The target is a helix-turn-helix domain-containing protein from Bacillus.

Target sequence: MRIALKKDSVLKEMELRGWSNYDLAKRMEVSPPTVYRVFNGDRQPGNSFIAQLLKAFNSQDFCKFFIFVDVLPKGNGEEVYHESIISSE

Starting nanobody, numbered sequentially rather than by an antibody scheme: EVQLVESGGGLVQPGGSLRLSCVGSGRIDTIDSMGWYRQAPGQEPEFLARIYSEGDTLYADSVKGRFTISRDLAKSTVYLQMDYLKPEDTAVYYCNAKWFFGDRQAWGQGTQVTVSS

Computed backbone of the complex, before any changes:
Amino acid sequence: MRIALKKDSVLKEMELRGWSNYDLAKRMEVSPPTVYRVFNGDRQPGNSFIAQLLKAFNSQDFCKFFIFVDVLPKGNGEEVYHESIISSE
Amino acid sequence: EVQLVESGGGLVQPGGSLRLSCVGSGRIDTIDSMGWYRQAPGQEPEFLARIYSEGDTLYADSVKGRFTISRDLAKSTVYLQMDYLKPEDTAVYYCNAKWFFGDRQAWGQGTQVTVSS
């Protein structure tokens, strides 16, 4: 079992606050690539990432931004993401 | 590259309804959210509604309850259903797509909505 980011929840909170991804990374005090890799699923959020995101949003609501998932799919999607990204949904 | 084309605008009487469509083409599978804005002459664009890749939505308070954003993934289309239209809703309506990576956006050319007696 692992922790995954709820992308829509993060994006909605950013929209409400008028934050760019640069603003989010700055307030989290992490590098933009670290945020991007967690956001696109290439990297699991670690304990420090979780704490930094909650602090950036001044939130104690872990379940708003994170969910526990089973490690099941052998799916792909390890491709490097650029302005043009291929995905379903 | 991504192209967005709005349609469904026009002239409608107060109290009427319109359904706007935004058809995307190109690399639209990677879009993180799509939304609608409007701009009246001499004003800044106003956010109306946004739908995110996992299906969540967000509405501006000014249109909550009257406007509904939805999507048809098979048709690569996002809709804005506008009910109980008022003269104050008169504006050019724009479709927008956002990508988290690079803080990038794409805009359509806009469709005119006129609510008039």

Every structure and binding outcome described here is computed, not measured.

The prediction for the nanobody mutations p.Tyr52Ile and p.Arg104Thr rates their effect on binding as strongly unfavorable. In the starting binder, Tyr52 of CDR2 lies against target Asp8, Leu11 and Lys12, while Arg104 of CDR3 makes no lasting contact. The variant cannot be placed reliably, perhaps because isoleucine covers this helix less well than a flat ring. The starting sequence remains the working design.

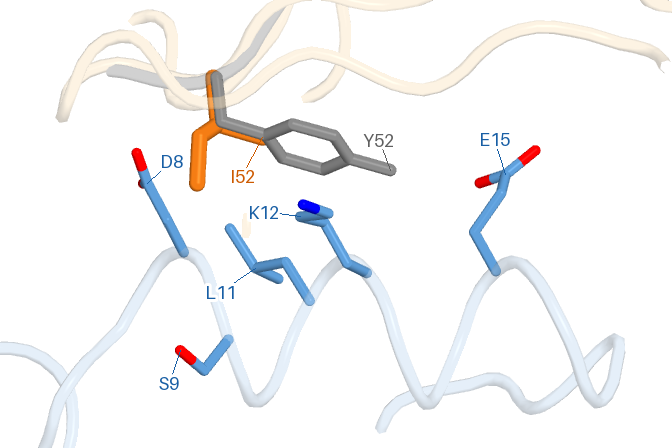
The p.Tyr52Ile mutation is overlaid on the earlier pose, with the old side chain gray, the new one orange and target residues, including Asp8, Leu11 and Lys12, blue. Each close-up shows one of several predicted models, with close polar atoms joined by dashes; the text counts only contacts that most of the models share.

In the presence of p.Arg50Lys and p.Asp56Asn, predicted binding appears diminished. Binder Arg50 normally forms a salt bridge with target Glu15, and binder Asp56 touches target Asp8 and Lys12. Both CDR2 changes are conservative, yet the pose becomes uncertain, leaving the cause unresolved.

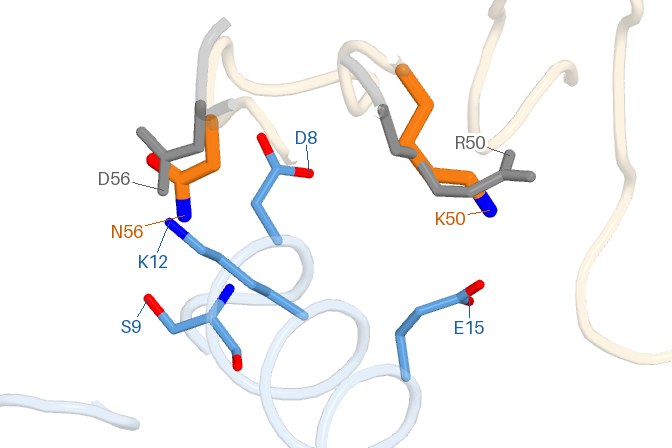
The p.Arg50Lys and p.Asp56Asn mutations appear with target Asp8, Lys12 and Glu15.

For the p.Arg27Glu and p.Gly102Lys variant, the modelled strength of binding persists. Neither new side chain, in CDR1 and CDR3 respectively, engages the target steadily. Binder Phe100 and Phe101 gain or exchange contacts around target Asn21 and Val35 without net benefit, so the working design stands.

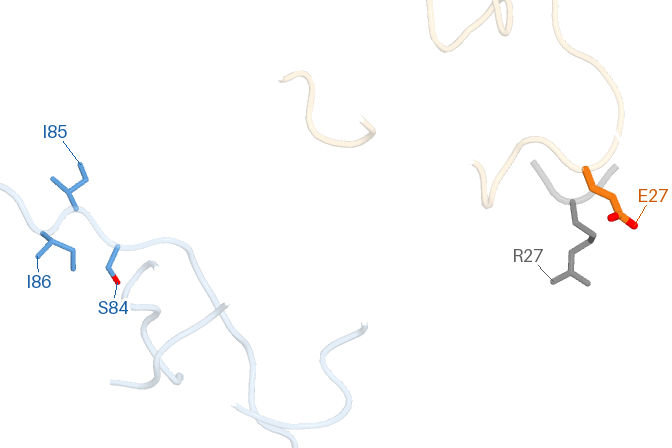
The p.Arg27Glu mutation appears with target Ser84, Ile85 and Ile86.

Compared with the working design, the binder carrying p.Glu54Tyr shows essentially no change in predicted affinity. Tyrosine removes a negative charge near target Asp8, keeps the backbone hydrogen bond to it and reaches target Lys7. That sounds helpful, but added contact need not improve a design, and the mutation is dropped.

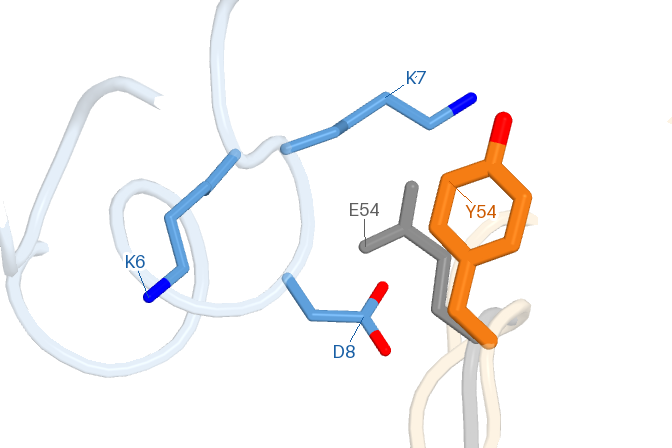
The p.Glu54Tyr mutation appears with target Lys6, Lys7 and Asp8.

The computed effect of p.Gly55Arg on binding is about neutral. Glycine's backbone hydrogen bond to target Asp8 gives way to a glancing contact, and arginine forms no salt bridge despite its complementary charge. Glycine stays.

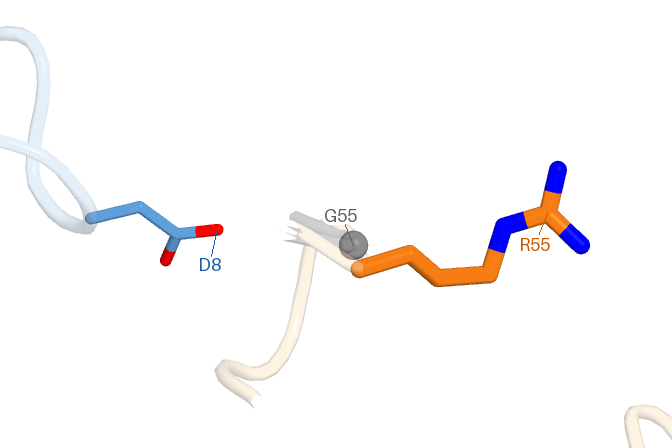
The p.Gly55Arg mutation appears with target Asp8.

With p.Arg27Leu and p.Gly55Arg together, predicted binding appears unaffected. Binder Leu27 finds no stable partner, while Arg55 this time preserves the backbone bond to target Asp8. Both positions seem permissive, though neither change is adopted.

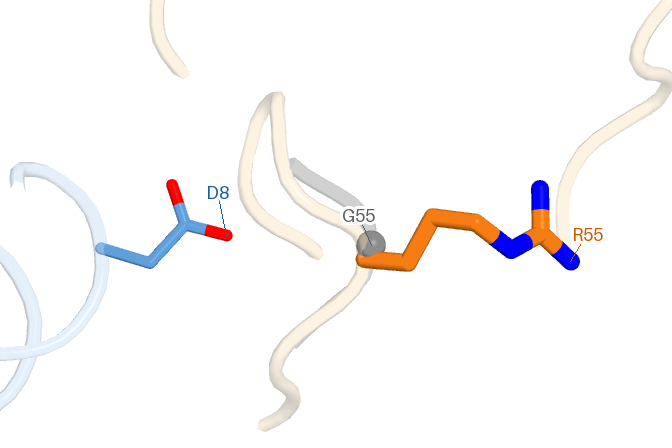
This variant's p.Gly55Arg mutation is shown with target Asp8.

For the p.Tyr52Phe and p.Gly102Pro variant, the predicted strength of binding grows, and it becomes the working design. Binder Phe52 covers target Asp8, Leu11 and Lys12 as tyrosine does, and binder Pro102, like glycine, only grazes target Asn21. The pose shifts, bringing binder Arg50 snugly against target Glu15 while giving up some CDR3 contacts. Losing the hydroxyl may suit this partly nonpolar patch, and proline may stiffen CDR3, but their contributions cannot be separated here.

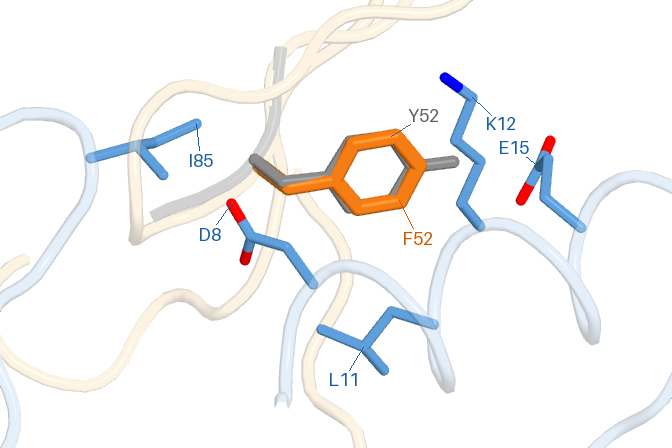
The p.Tyr52Phe mutation appears with target Asp8, Leu11, Lys12 and Glu15.

Relative to the new working design, the binder carrying p.Ser53Ala and p.Gly55Phe shows about the same predicted affinity. The pose moves, and binder Ala53 loses serine's hydrogen bonds to target Asp8, while binder Phe55 retains the backbone bond. Serine's bonds may therefore be dispensable. Neither mutation is kept.

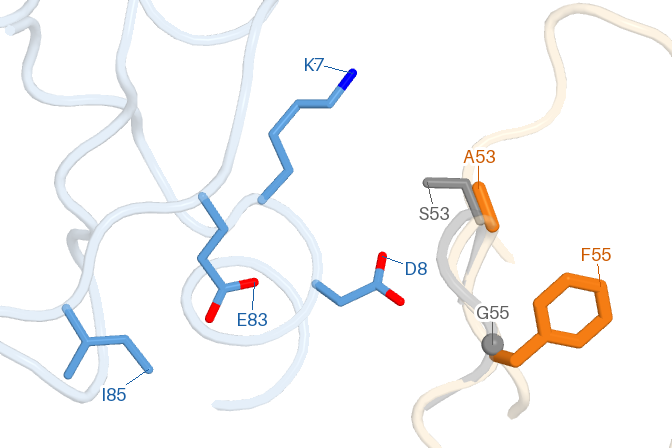
The p.Ser53Ala and p.Gly55Phe mutations appear with target Lys7, Asp8, Glu83 and Ile85.

The prediction for p.Phe52Asn with p.Glu54Leu is strongly unfavorable for binding. Asparagine replaces the ring lying on the target helix, leucine replaces a glutamate that hydrogen bonds to the backbone of target Asp8, and no dependable pose emerges. Since binder position 54 tolerates tyrosine, the missing ring is the likelier cause.

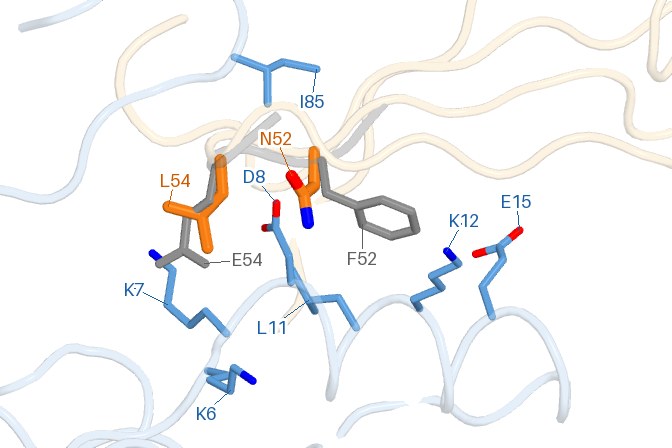
The p.Phe52Asn and p.Glu54Leu mutations are overlaid on the earlier pose with target Lys7, Asp8, Leu11 and Lys12.

In the presence of p.Asp56Glu and p.Leu58Phe, modelled binding appears weaker. In the working design, Asp56 forms a salt bridge with target Lys12, and binder Leu58 rests against target Lys12, Glu15 and Leu16. The replacements keep charge and hydrophobicity but add size, so the variant's uncertain placement may reflect a poorer fit.

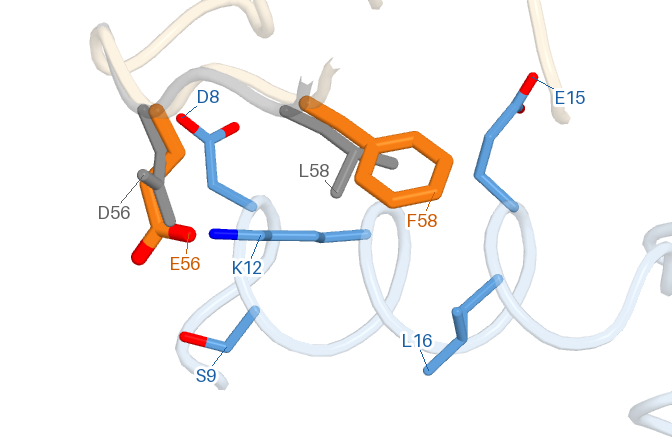
The p.Asp56Glu and p.Leu58Phe mutations appear with target Asp8, Lys12, Glu15 and Leu16.

For the p.Asp29Arg and p.Phe100Lys variant, the predicted strength of binding shrinks sharply. Binder Asp29 in CDR1 has no consistent contact, whereas Phe100 in CDR3 nestles among target Leu11, Met14, Asn21, Val35 and Phe39. Burying a charge in this largely hydrophobic pocket should be costly, which probably explains why no convincing complex forms.

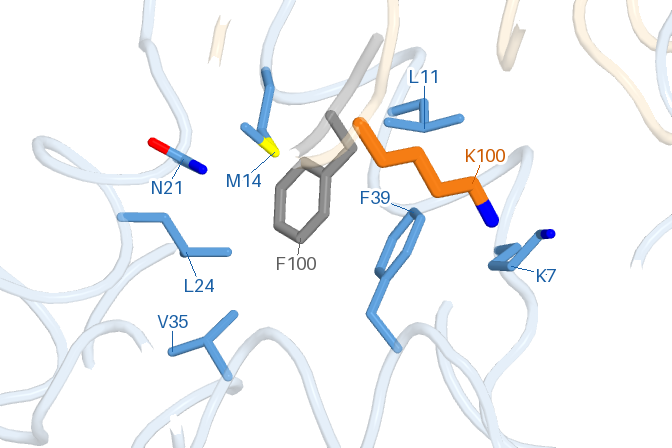
The p.Phe100Lys mutation is overlaid on the earlier pose with target Leu11, Met14, Val35 and Phe39.

Compared with the working design, the binder carrying p.Asp29Tyr and p.Phe52Tyr shows a loss of predicted affinity. Binder Tyr29 remains unengaged and Tyr52 touches the same residues as phenylalanine, but Arg50 loses its close packing against target Glu15. This mirrors the earlier gain and suggests a preference for phenylalanine, although the second mutation leaves some doubt.

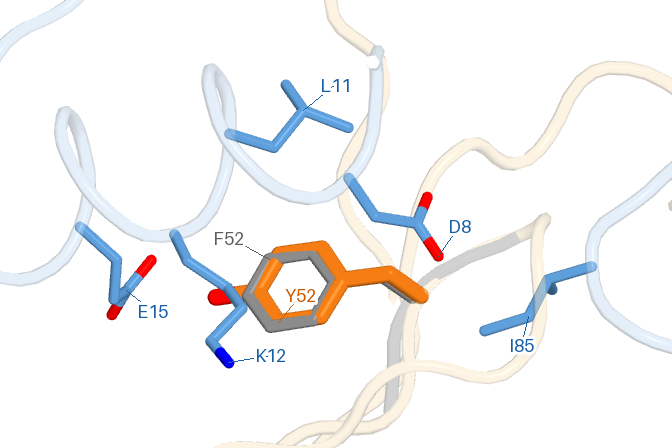
The p.Phe52Tyr mutation appears with target Asp8, Leu11, Lys12 and Glu15.

The computed effect of p.Asp32Thr on binding is favorable, and it joins the working design. This CDR1 aspartate brushes target Lys7, Leu11 and Phe39, and threonine brushes only the latter two. No new contact explains the gain; plausibly, an uncharged side chain sits more comfortably at the rim of the hydrophobic pocket.

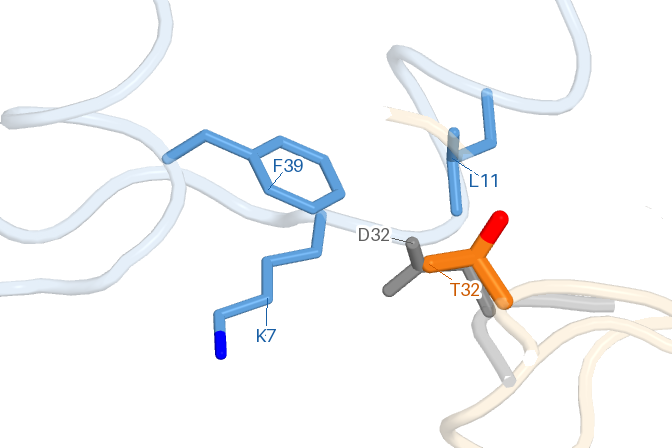
The p.Asp32Thr mutation appears with target Lys7, Leu11 and Phe39.

With p.Phe52Val and p.Asp56Pro, predicted binding appears greatly diminished. Valine removes the ring over target Leu11, while proline removes the charge that pairs with target Lys12 and may distort the CDR2 backbone. Either could account for the lack of a well-defined pose.

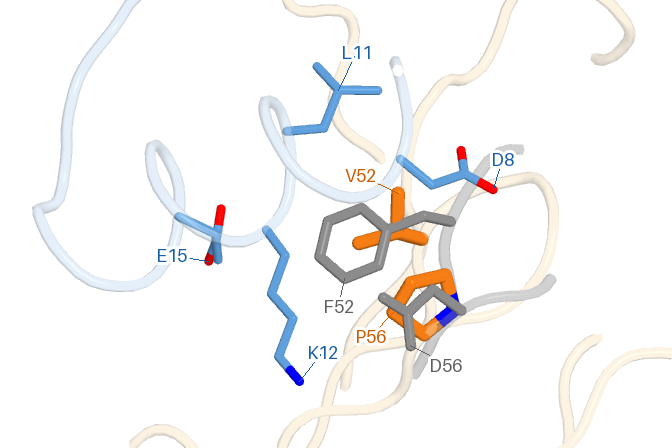
The p.Phe52Val and p.Asp56Pro mutations appear with target Asp8, Leu11, Lys12 and Glu15.

For the p.Ser53Val and p.Phe101Gln variant, the modelled strength of binding grows, and both mutations are carried forward. Binder Val53 gives up serine's side-chain hydrogen bond to target Asp8 but keeps the backbone bond and leans on target Lys7. In CDR3, Gln101 preserves the contact with target Tyr36 and adds a hydrogen bond to target Asn21. Binder Thr32 also settles against target Phe39. Either mutation, or both, may be responsible.

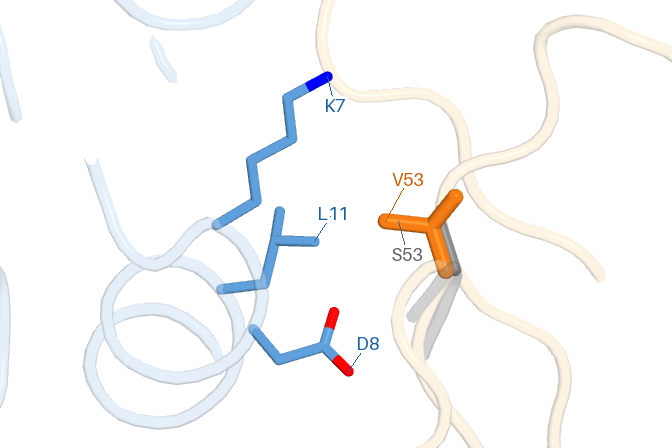
The p.Ser53Val mutation appears with target Lys7, Asp8 and Leu11.

Against this working design, the binder carrying p.Gln101Leu shows a loss of predicted affinity. Leucine still touches target Tyr36 but cannot hydrogen bond to target Asn21. Because this mutation comes alone and barely alters size, it is good evidence that glutamine's amide matters.

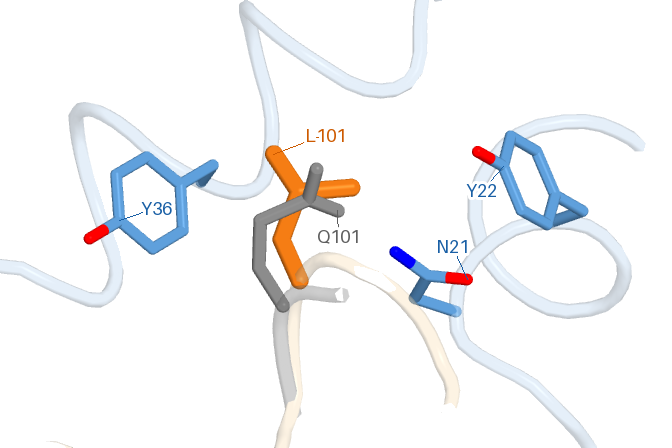
The p.Gln101Leu mutation appears with target Asn21, Tyr22 and Tyr36.

The prediction for p.Phe52Leu with p.Phe100Ile rates their effect on binding as strongly unfavorable. The binder loses both the ring along the target's Asp8 to Glu15 stretch and the ring in the pocket, and its position becomes unreliable. Both replacements are nonpolar, suggesting that hydrophobicity alone is insufficient at one or both sites.

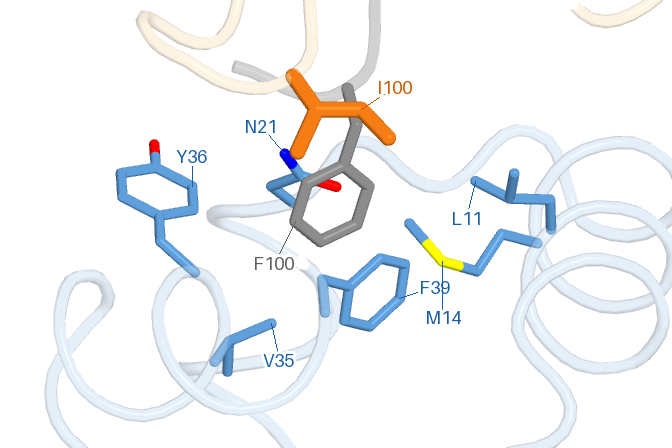
The p.Phe100Ile mutation appears with target Met14, Asn21, Val35, Tyr36 and Phe39.

In the presence of p.Leu58Phe and p.Phe100Leu, modelled binding appears much weaker. No trustworthy pose remains. Leucine may underfill the pocket lined by target Met14, Val35 and Phe39, but p.Leu58Phe, beside target Leu16, also features in an earlier loss and may share the blame.

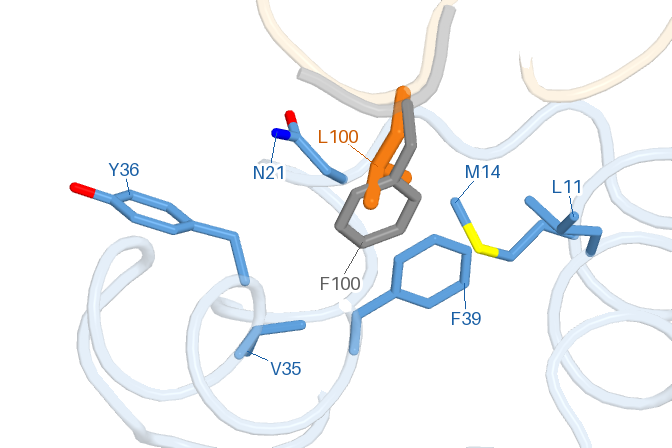
The p.Phe100Leu mutation is overlaid on the earlier pose with target Met14, Asn21, Val35, Tyr36 and Phe39.

The best design overall carries p.Asp32Thr, p.Tyr52Phe, p.Ser53Val, p.Phe101Gln and p.Gly102Pro. Its interface is confidently modelled, and it is predicted to bind far better than the starting nanobody.

Final sequence: EVQLVESGGGLVQPGGSLRLSCVGSGRIDTITSMGWYRQAPGQEPEFLARIFVEGDTLYADSVKGRFTISRDLAKSTVYLQMDYLKPEDTAVYYCNAKWFQPDRQAWGQGTQVTVSS

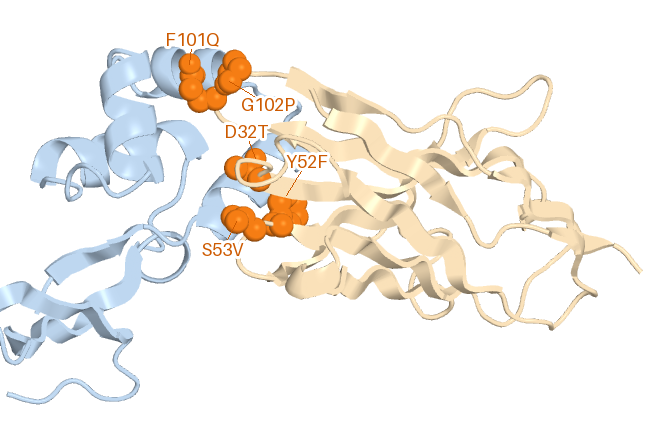
The final complex shows the target in pale blue and the binder in pale orange, with side chains that differ from the start as orange spheres.

Against this target, the predictions favor two aromatic anchors: binder Phe52 along the helix bearing target Asp8, Leu11 and Lys12, and binder Phe100 in the pocket around target Met14, Val35 and Phe39. The favored design also pairs its Arg50 and Lys98 with target Glu15 and its Asp56 with target Lys12, rests its Leu58 on target Leu16, and holds target Asp8 through backbone hydrogen bonds along CDR2.

At the edges, the predictions prefer a small, uncharged threonine at binder position 32 and a glutamine at 101 that can hydrogen bond to target Asn21. Binder Val53 and Pro102 accompany gains, though neither is tested alone, while positions 27, 54 and 55 accept some changes without benefit. The predictions argue against nonaromatic residues at either anchor, especially a charge at 100, and against replacing binder Arg50 or Asp56 or enlarging Leu58, with the caution that all these warnings come from paired mutations.